# Antibody design against a Kutzneria carrier domain-containing protein

The valine at the target's extreme C-terminus reached between the antibody's heavy chain (HC) and light chain (LC), touching framework residues of both. The target, a carrier domain-containing protein from Kutzneria, also presented a partly hydrophobic helical face and a charged loop. All structures and effects described here were predicted by computer, and none was checked by experiment.

Target sequence: MSSISEQTYQELASVILQCGGITVSIHRLSHRGTTFADIGVDSLGMLAVVRELEHRRRVDLGATAAQDCRTPHQLMSRLCEACDGEV

Starting Fv: VH: QVQLVQSGAEVKKPGASVKVSCKASGYTYDLPYMSWVRQAPGQGIEWMGWIVPDFDSINYAQKVQGRVTMTTDRSTSTAYMDLRSLRSDDTAVYYCARKKISLFTPLSPERNKIVWGQGTTVTVSS VL: DVVMTQSPLSLPVTLGQPASISCRSSQSVVNGRGQTYLNWFQQRPGQSPRRLIYKVSNRDSGVPDRFSGSGSGTDFTLKISRVEAEDVGFYYCMQSLRGKATFGGGTKVEIK

Numbering runs sequentially along each chain and follows no antibody scheme. Initially, HC F55, L103 and F104 lay against the helical face, LC R33 and Q35 met the loop around target R58, and HC I114, HC W116, LC F41 and LC M94 surrounded target V87. Each variant was built on, and compared with, the best design so far.

## CDR-H2 and the helical face

HC D56F with LC G99D was predicted to be severely damaging. HC D56 had formed a salt bridge with target R32, while LC G99 had grazed target E81. The variant could not be placed reliably. Losing a charge pair and bringing one acid near another were both plausible causes.

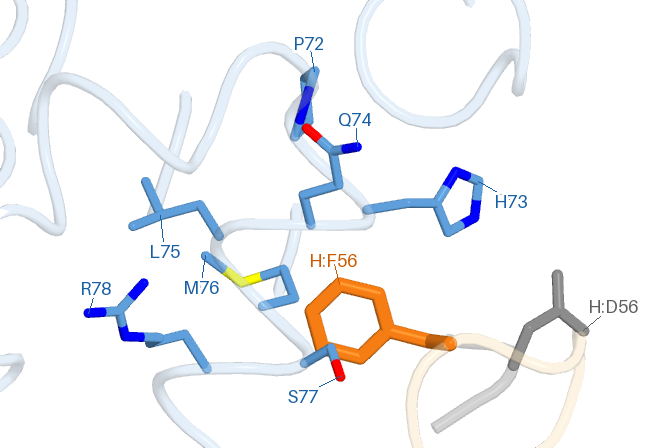
HC D56F overlaid on the earlier pose, with the old side chain gray, the new one orange and target residues, including H73, M76 and S77, blue. Throughout, dashed lines are the polar contacts of just the one model drawn; the description keeps to bonds found in a majority of the models.

The modelled interaction got weaker with HC P53R and LC R98Y. The proline had made no consistent target contact, and LC R98 had only brushed target E81. No dependable binding arrangement emerged, and the sparse earlier contacts did not explain the loss.

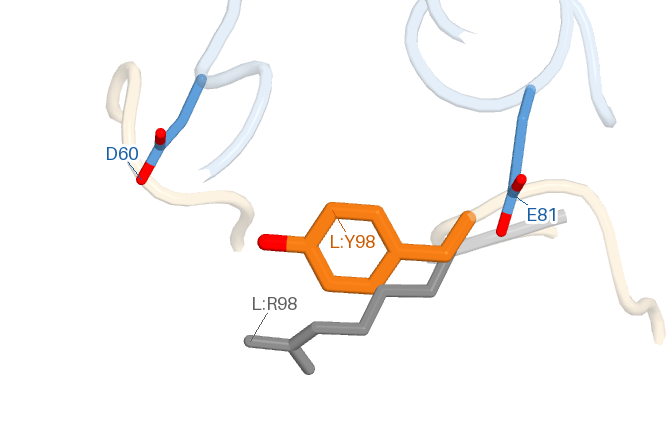
LC R98Y overlaid on the earlier pose, with target D60 and E81.

HC S57V was predicted to improve binding greatly. Serine had hydrogen-bonded to target S77. Valine gave up that bond but lay against target S77, C80 and E81, and HC F55 gained a backbone hydrogen bond to target S77. A branched, nonpolar side chain probably covered this helix better than a small hydroxyl-bearing one. This variant became the best design so far.

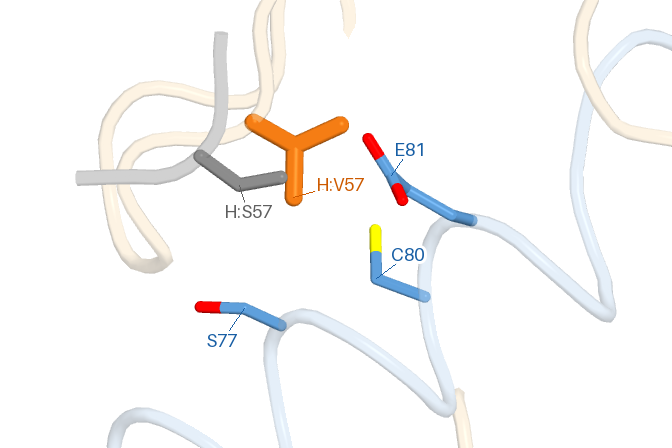
HC S57V beside target S77, C80 and E81.

## The C-terminal tail and its surroundings

Combining HC Y29L with HC S35R was predicted to impair binding. HC position 29 had no regular target contact in either form. Arginine at HC 35 touched target V87 more fully than serine had, but HC Y33 lost target D84 and V87. A long, charged side chain may have crowded the largely nonpolar pocket.

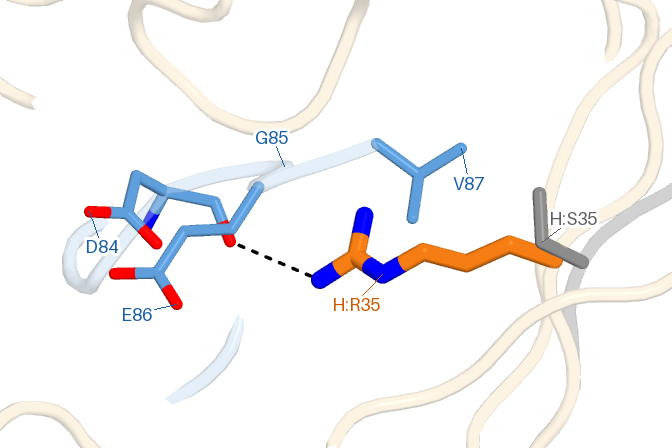
HC S35R with the target tail from D84 to V87.

With HC F55N and LC S96M, the modelled interaction became much weaker. The phenylalanine had spanned target T8, Y9, M76 and C80, and the serine had hydrogen-bonded to the backbone of target G85. The variant's placement was uncertain. Asparagine probably could not replace the ring's nonpolar surface, although methionine's bulk near the tail may also have mattered.

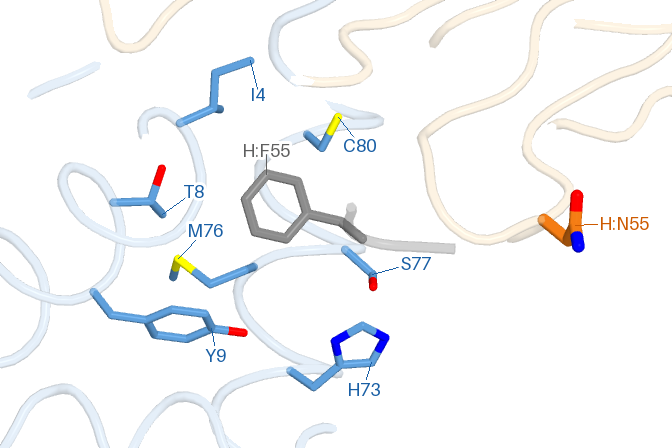
HC F55N overlaid on the earlier pose, with target T8, Y9, M76 and C80.

HC N59G plus LC S96N was predicted to be damaging. Glycine removed a marginal contact with target E81. LC N96 lost the serine's hydrogen bond and only skimmed target D84 and G85, while HC I114 lost target V87. The tail seemed less well seated, though the two substitutions' effects could not be separated.

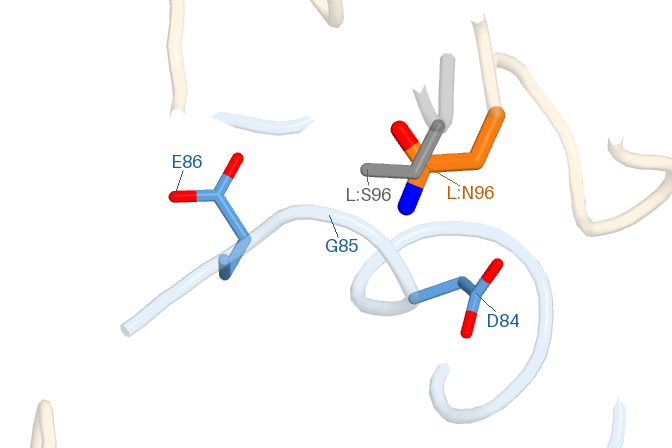
LC S96N near target D84, G85 and E86.

## CDR-L1 and the charged loop

Predicted binding was impaired by HC I58L together with LC R33K. Neither residue at HC 58 engaged the target consistently. Lysine kept the salt bridge to target E54 but rested on target D60 instead of R58 and V59. This suggested that arginine's broad, flat guanidinium group offered something beyond charge.

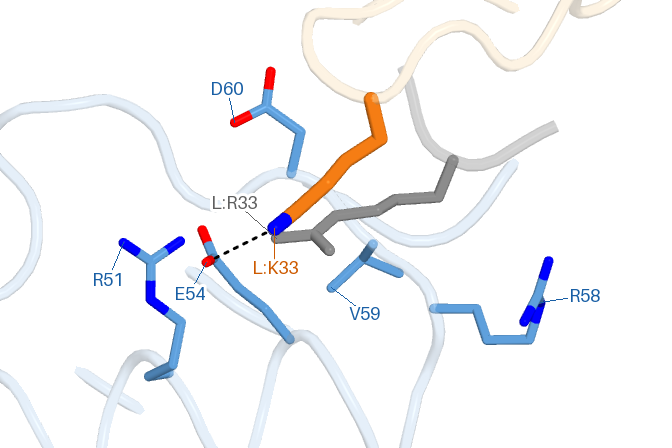
LC R33K with target E54, R58, V59 and D60.

## The surface around target C80

HC V52I and HC D56N together weakened the modelled interaction. Isoleucine kept valine's contact with target C80. Neutral asparagine, however, lost the aspartate's salt bridge to target R32 and its hydrogen bond to target H73. Those losses offered one explanation, and the extra bulk at HC 52 another.

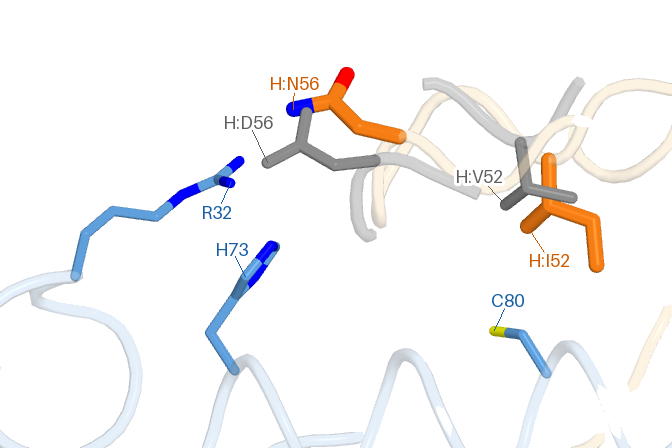
HC D56N and HC V52I with target R32, H73 and C80.

On its own, HC V52M was predicted to be highly damaging. Valine had sat against target C80, whereas the methionine variant found no reliable position on the target. The likely reading was that this space suited a short side chain, and being hydrophobic was not enough.

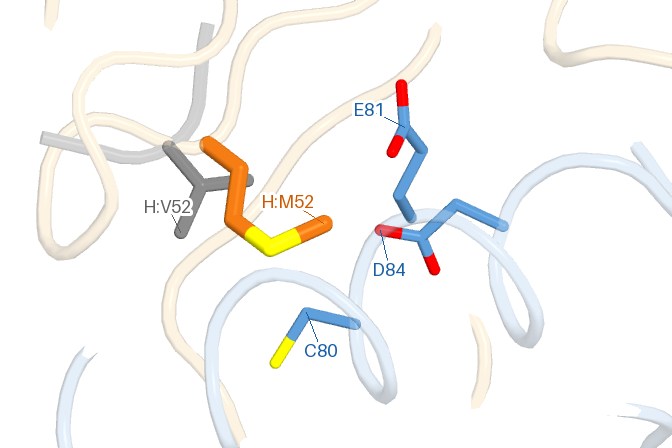
HC V52M with target C80, E81 and D84.

HC F55Y paired with LC S96Q was predicted to impair binding sharply. Tyrosine hydrogen-bonded to target T8 but lost the ring's packing against target T8 and Y9. Glutamine reached further along the tail, bonding to the backbone of target E86 and V87 instead of G85. The new hydrogen bonds apparently did not repay the disturbed packing, which included HC L103 leaving target M76 and HC F104 leaving target L12.

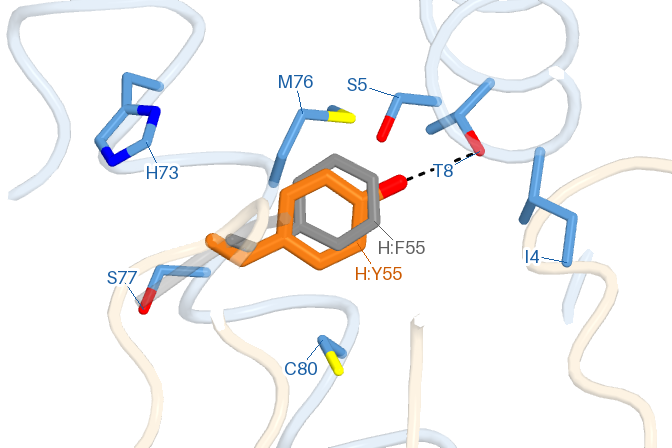
HC F55Y among target T8, M76, S77 and C80.

The modelled interaction weakened when HC V52I was combined with HC I58Y. HC 52 still touched target C80, and HC 58 still lacked a lasting contact. The backbone hydrogen bond from HC F55 moved from target S77 to H73, hinting that the larger residues had shifted the loop.

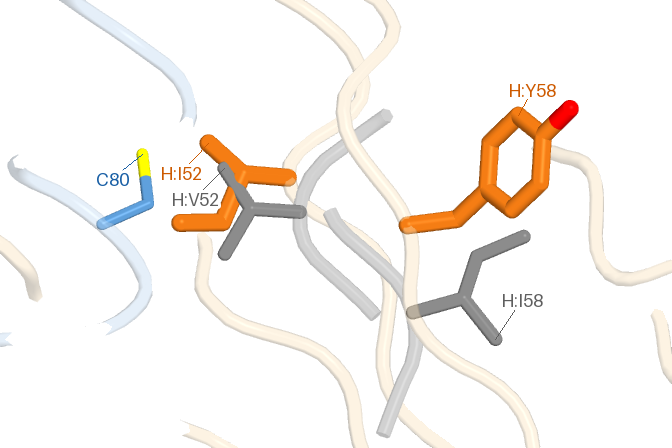
HC V52I and HC I58Y with target C80.

## The rim and the light-chain loops

HC L31I with LC Y37F was predicted to be advantageous. Isoleucine reached target I4, where leucine had made no stable contact. LC 37 stayed in faint contact with target A82 and C83 after losing its hydroxyl. The added nonpolar contact may have helped, but neither substitution was tried alone. Both were carried forward alongside HC S57V.

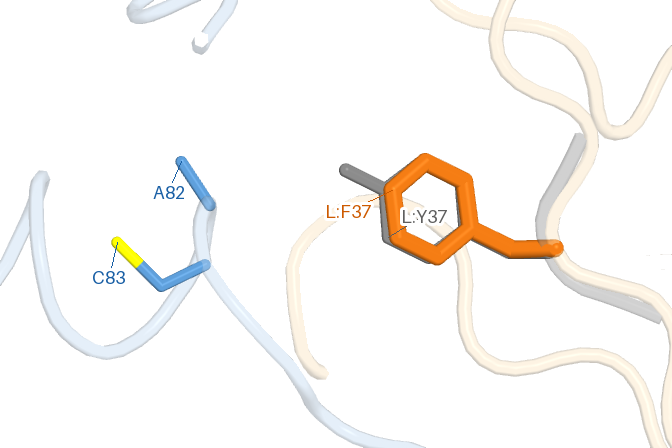
LC Y37F with target A82 and C83, the earlier binder overlaid on the new pose.

LC R98N and LC G99L made the modelled interaction far weaker. The arginine had been at the fringe of target E81, and the glycine had shared a backbone-to-backbone hydrogen bond with that residue. No trustworthy complex was obtained. A side chain at LC 99 may have obstructed this close approach, consistent with the earlier aspartate variant.

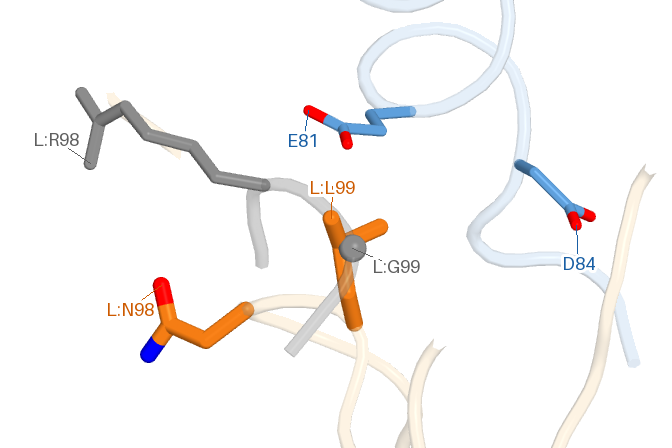
LC G99L and LC R98N with target E81 and D84.

Pairing LC R33K with LC N39M was predicted to be damaging. Lysine kept target V59 and D60 but exchanged R58 for E54, while methionine touched target E86 as asparagine had. Both lysine variants thus lost the packing between LC 33 and target R58, a possible shared cause.

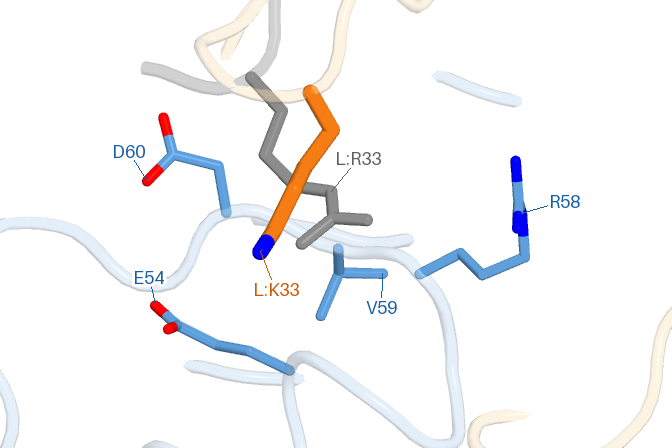
LC R33K beside target E54, R58, V59 and D60.

LC G32H alone was predicted to impair binding. Glycine's backbone had hydrogen-bonded to target D60, which histidine scarcely reached. Glycine's conformational freedom probably let the loop present that bond. HC D56 regained its salt bridge to target R32, absent from the best design so far, but this did not compensate.

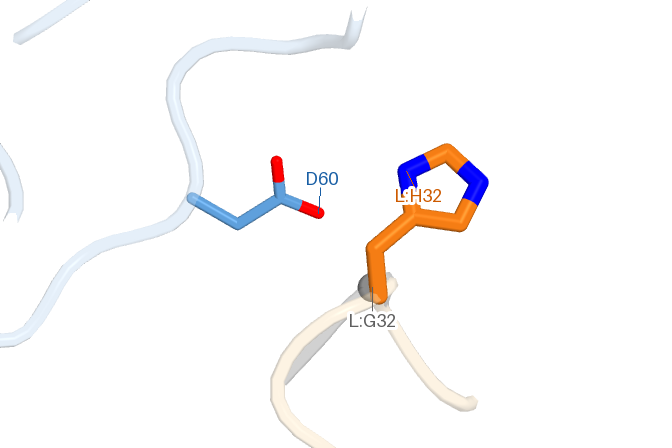
LC G32H with target D60.

## The acidic stretch of the tail

The modelled interaction got stronger with HC R111E and LC S96A. HC 111 had no persistent target contact before or after. LC S96 was by then only loosely touching target G85 and E86, and alanine settled against E86. HC L103 and F104 gained target M76 and L12, respectively, while losing target R57. A small side chain may have let the tail sit closer, though an indirect effect of the charge reversal remained possible. Both substitutions were kept.

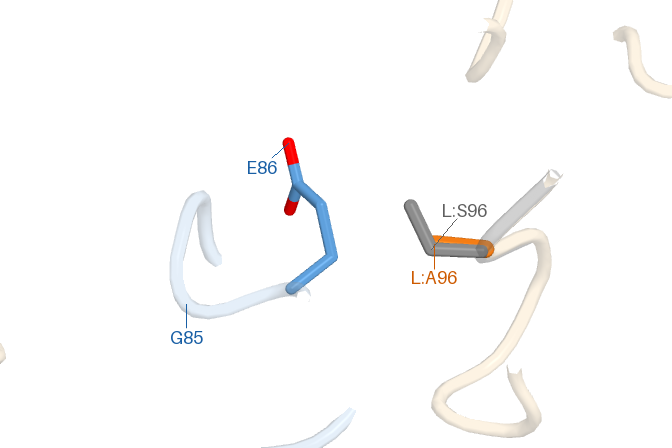
LC S96A next to target G85 and E86.

HC D56T with LC K55N was predicted to be strongly damaging. HC D56 had bonded to target H73 through its backbone, and threonine hydrogen-bonded to both target R32 and H73. Asparagine lost the salt bridge from LC K55 to target D84, and HC K99 lost its bond to that residue's backbone. Releasing the acidic tail plausibly outweighed the new contacts, although threonine may have contributed to the loss.

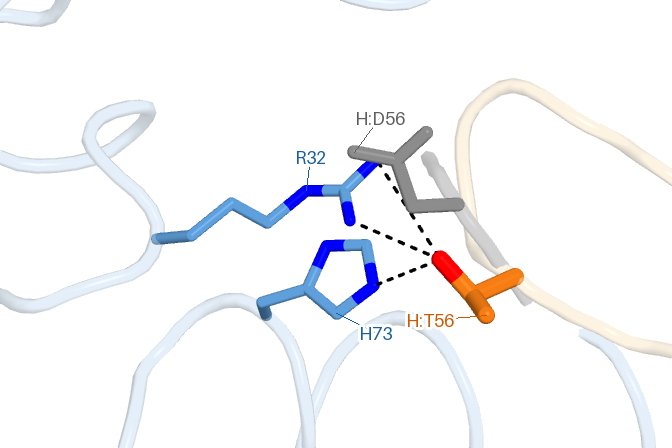
HC D56T with target R32 and H73.

## The interface as a whole

The best design overall carried HC L31I, S57V and R111E with LC Y37F and S96A. Its complex was modelled confidently, and its predicted interaction was much stronger than that of the starting design.

Final Fv: VH: QVQLVQSGAEVKKPGASVKVSCKASGYTYDIPYMSWVRQAPGQGIEWMGWIVPDFDVINYAQKVQGRVTMTTDRSTSTAYMDLRSLRSDDTAVYYCARKKISLFTPLSPEENKIVWGQGTTVTVSS VL: DVVMTQSPLSLPVTLGQPASISCRSSQSVVNGRGQTFLNWFQQRPGQSPRRLIYKVSNRDSGVPDRFSGSGSGTDFTLKISRVEAEDVGFYYCMQALRGKATFGGGTKVEIK

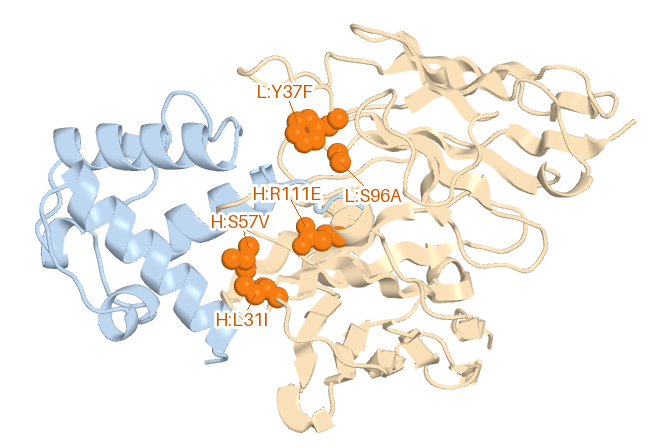
The whole final complex, with the target pale blue, the binder pale orange and side chains that differ from the start as orange spheres.

On the helical face, the predictions favored nonpolar side chains of the appropriate size. HC F55, L103 and F104 covered the patch around target T8, L12 and M76, and compact valines at HC 52 and 57 met target C80. HC S57V was the only gain isolated to a single substitution.

At the tail, they favored a hydrophobic pocket for target V87, lined by HC I114, HC W116, LC F41 and LC M94, with a small residue at LC 96 and lysines at LC 55 and HC 99 facing target D84. The target's R58 to D60 loop was best matched by glycine at LC 32 and arginine at LC 33.

The predictions argued directly against methionine at HC 52 and histidine at LC 32. Less conclusively, since the evidence came from paired substitutions, they also disfavored isoleucine at HC 52, more polar residues at HC 55, replacement of HC D56, arginine at HC 35 and added bulk at LC 96 or 99. Extra hydrogen bonds were no guarantee of better predicted binding.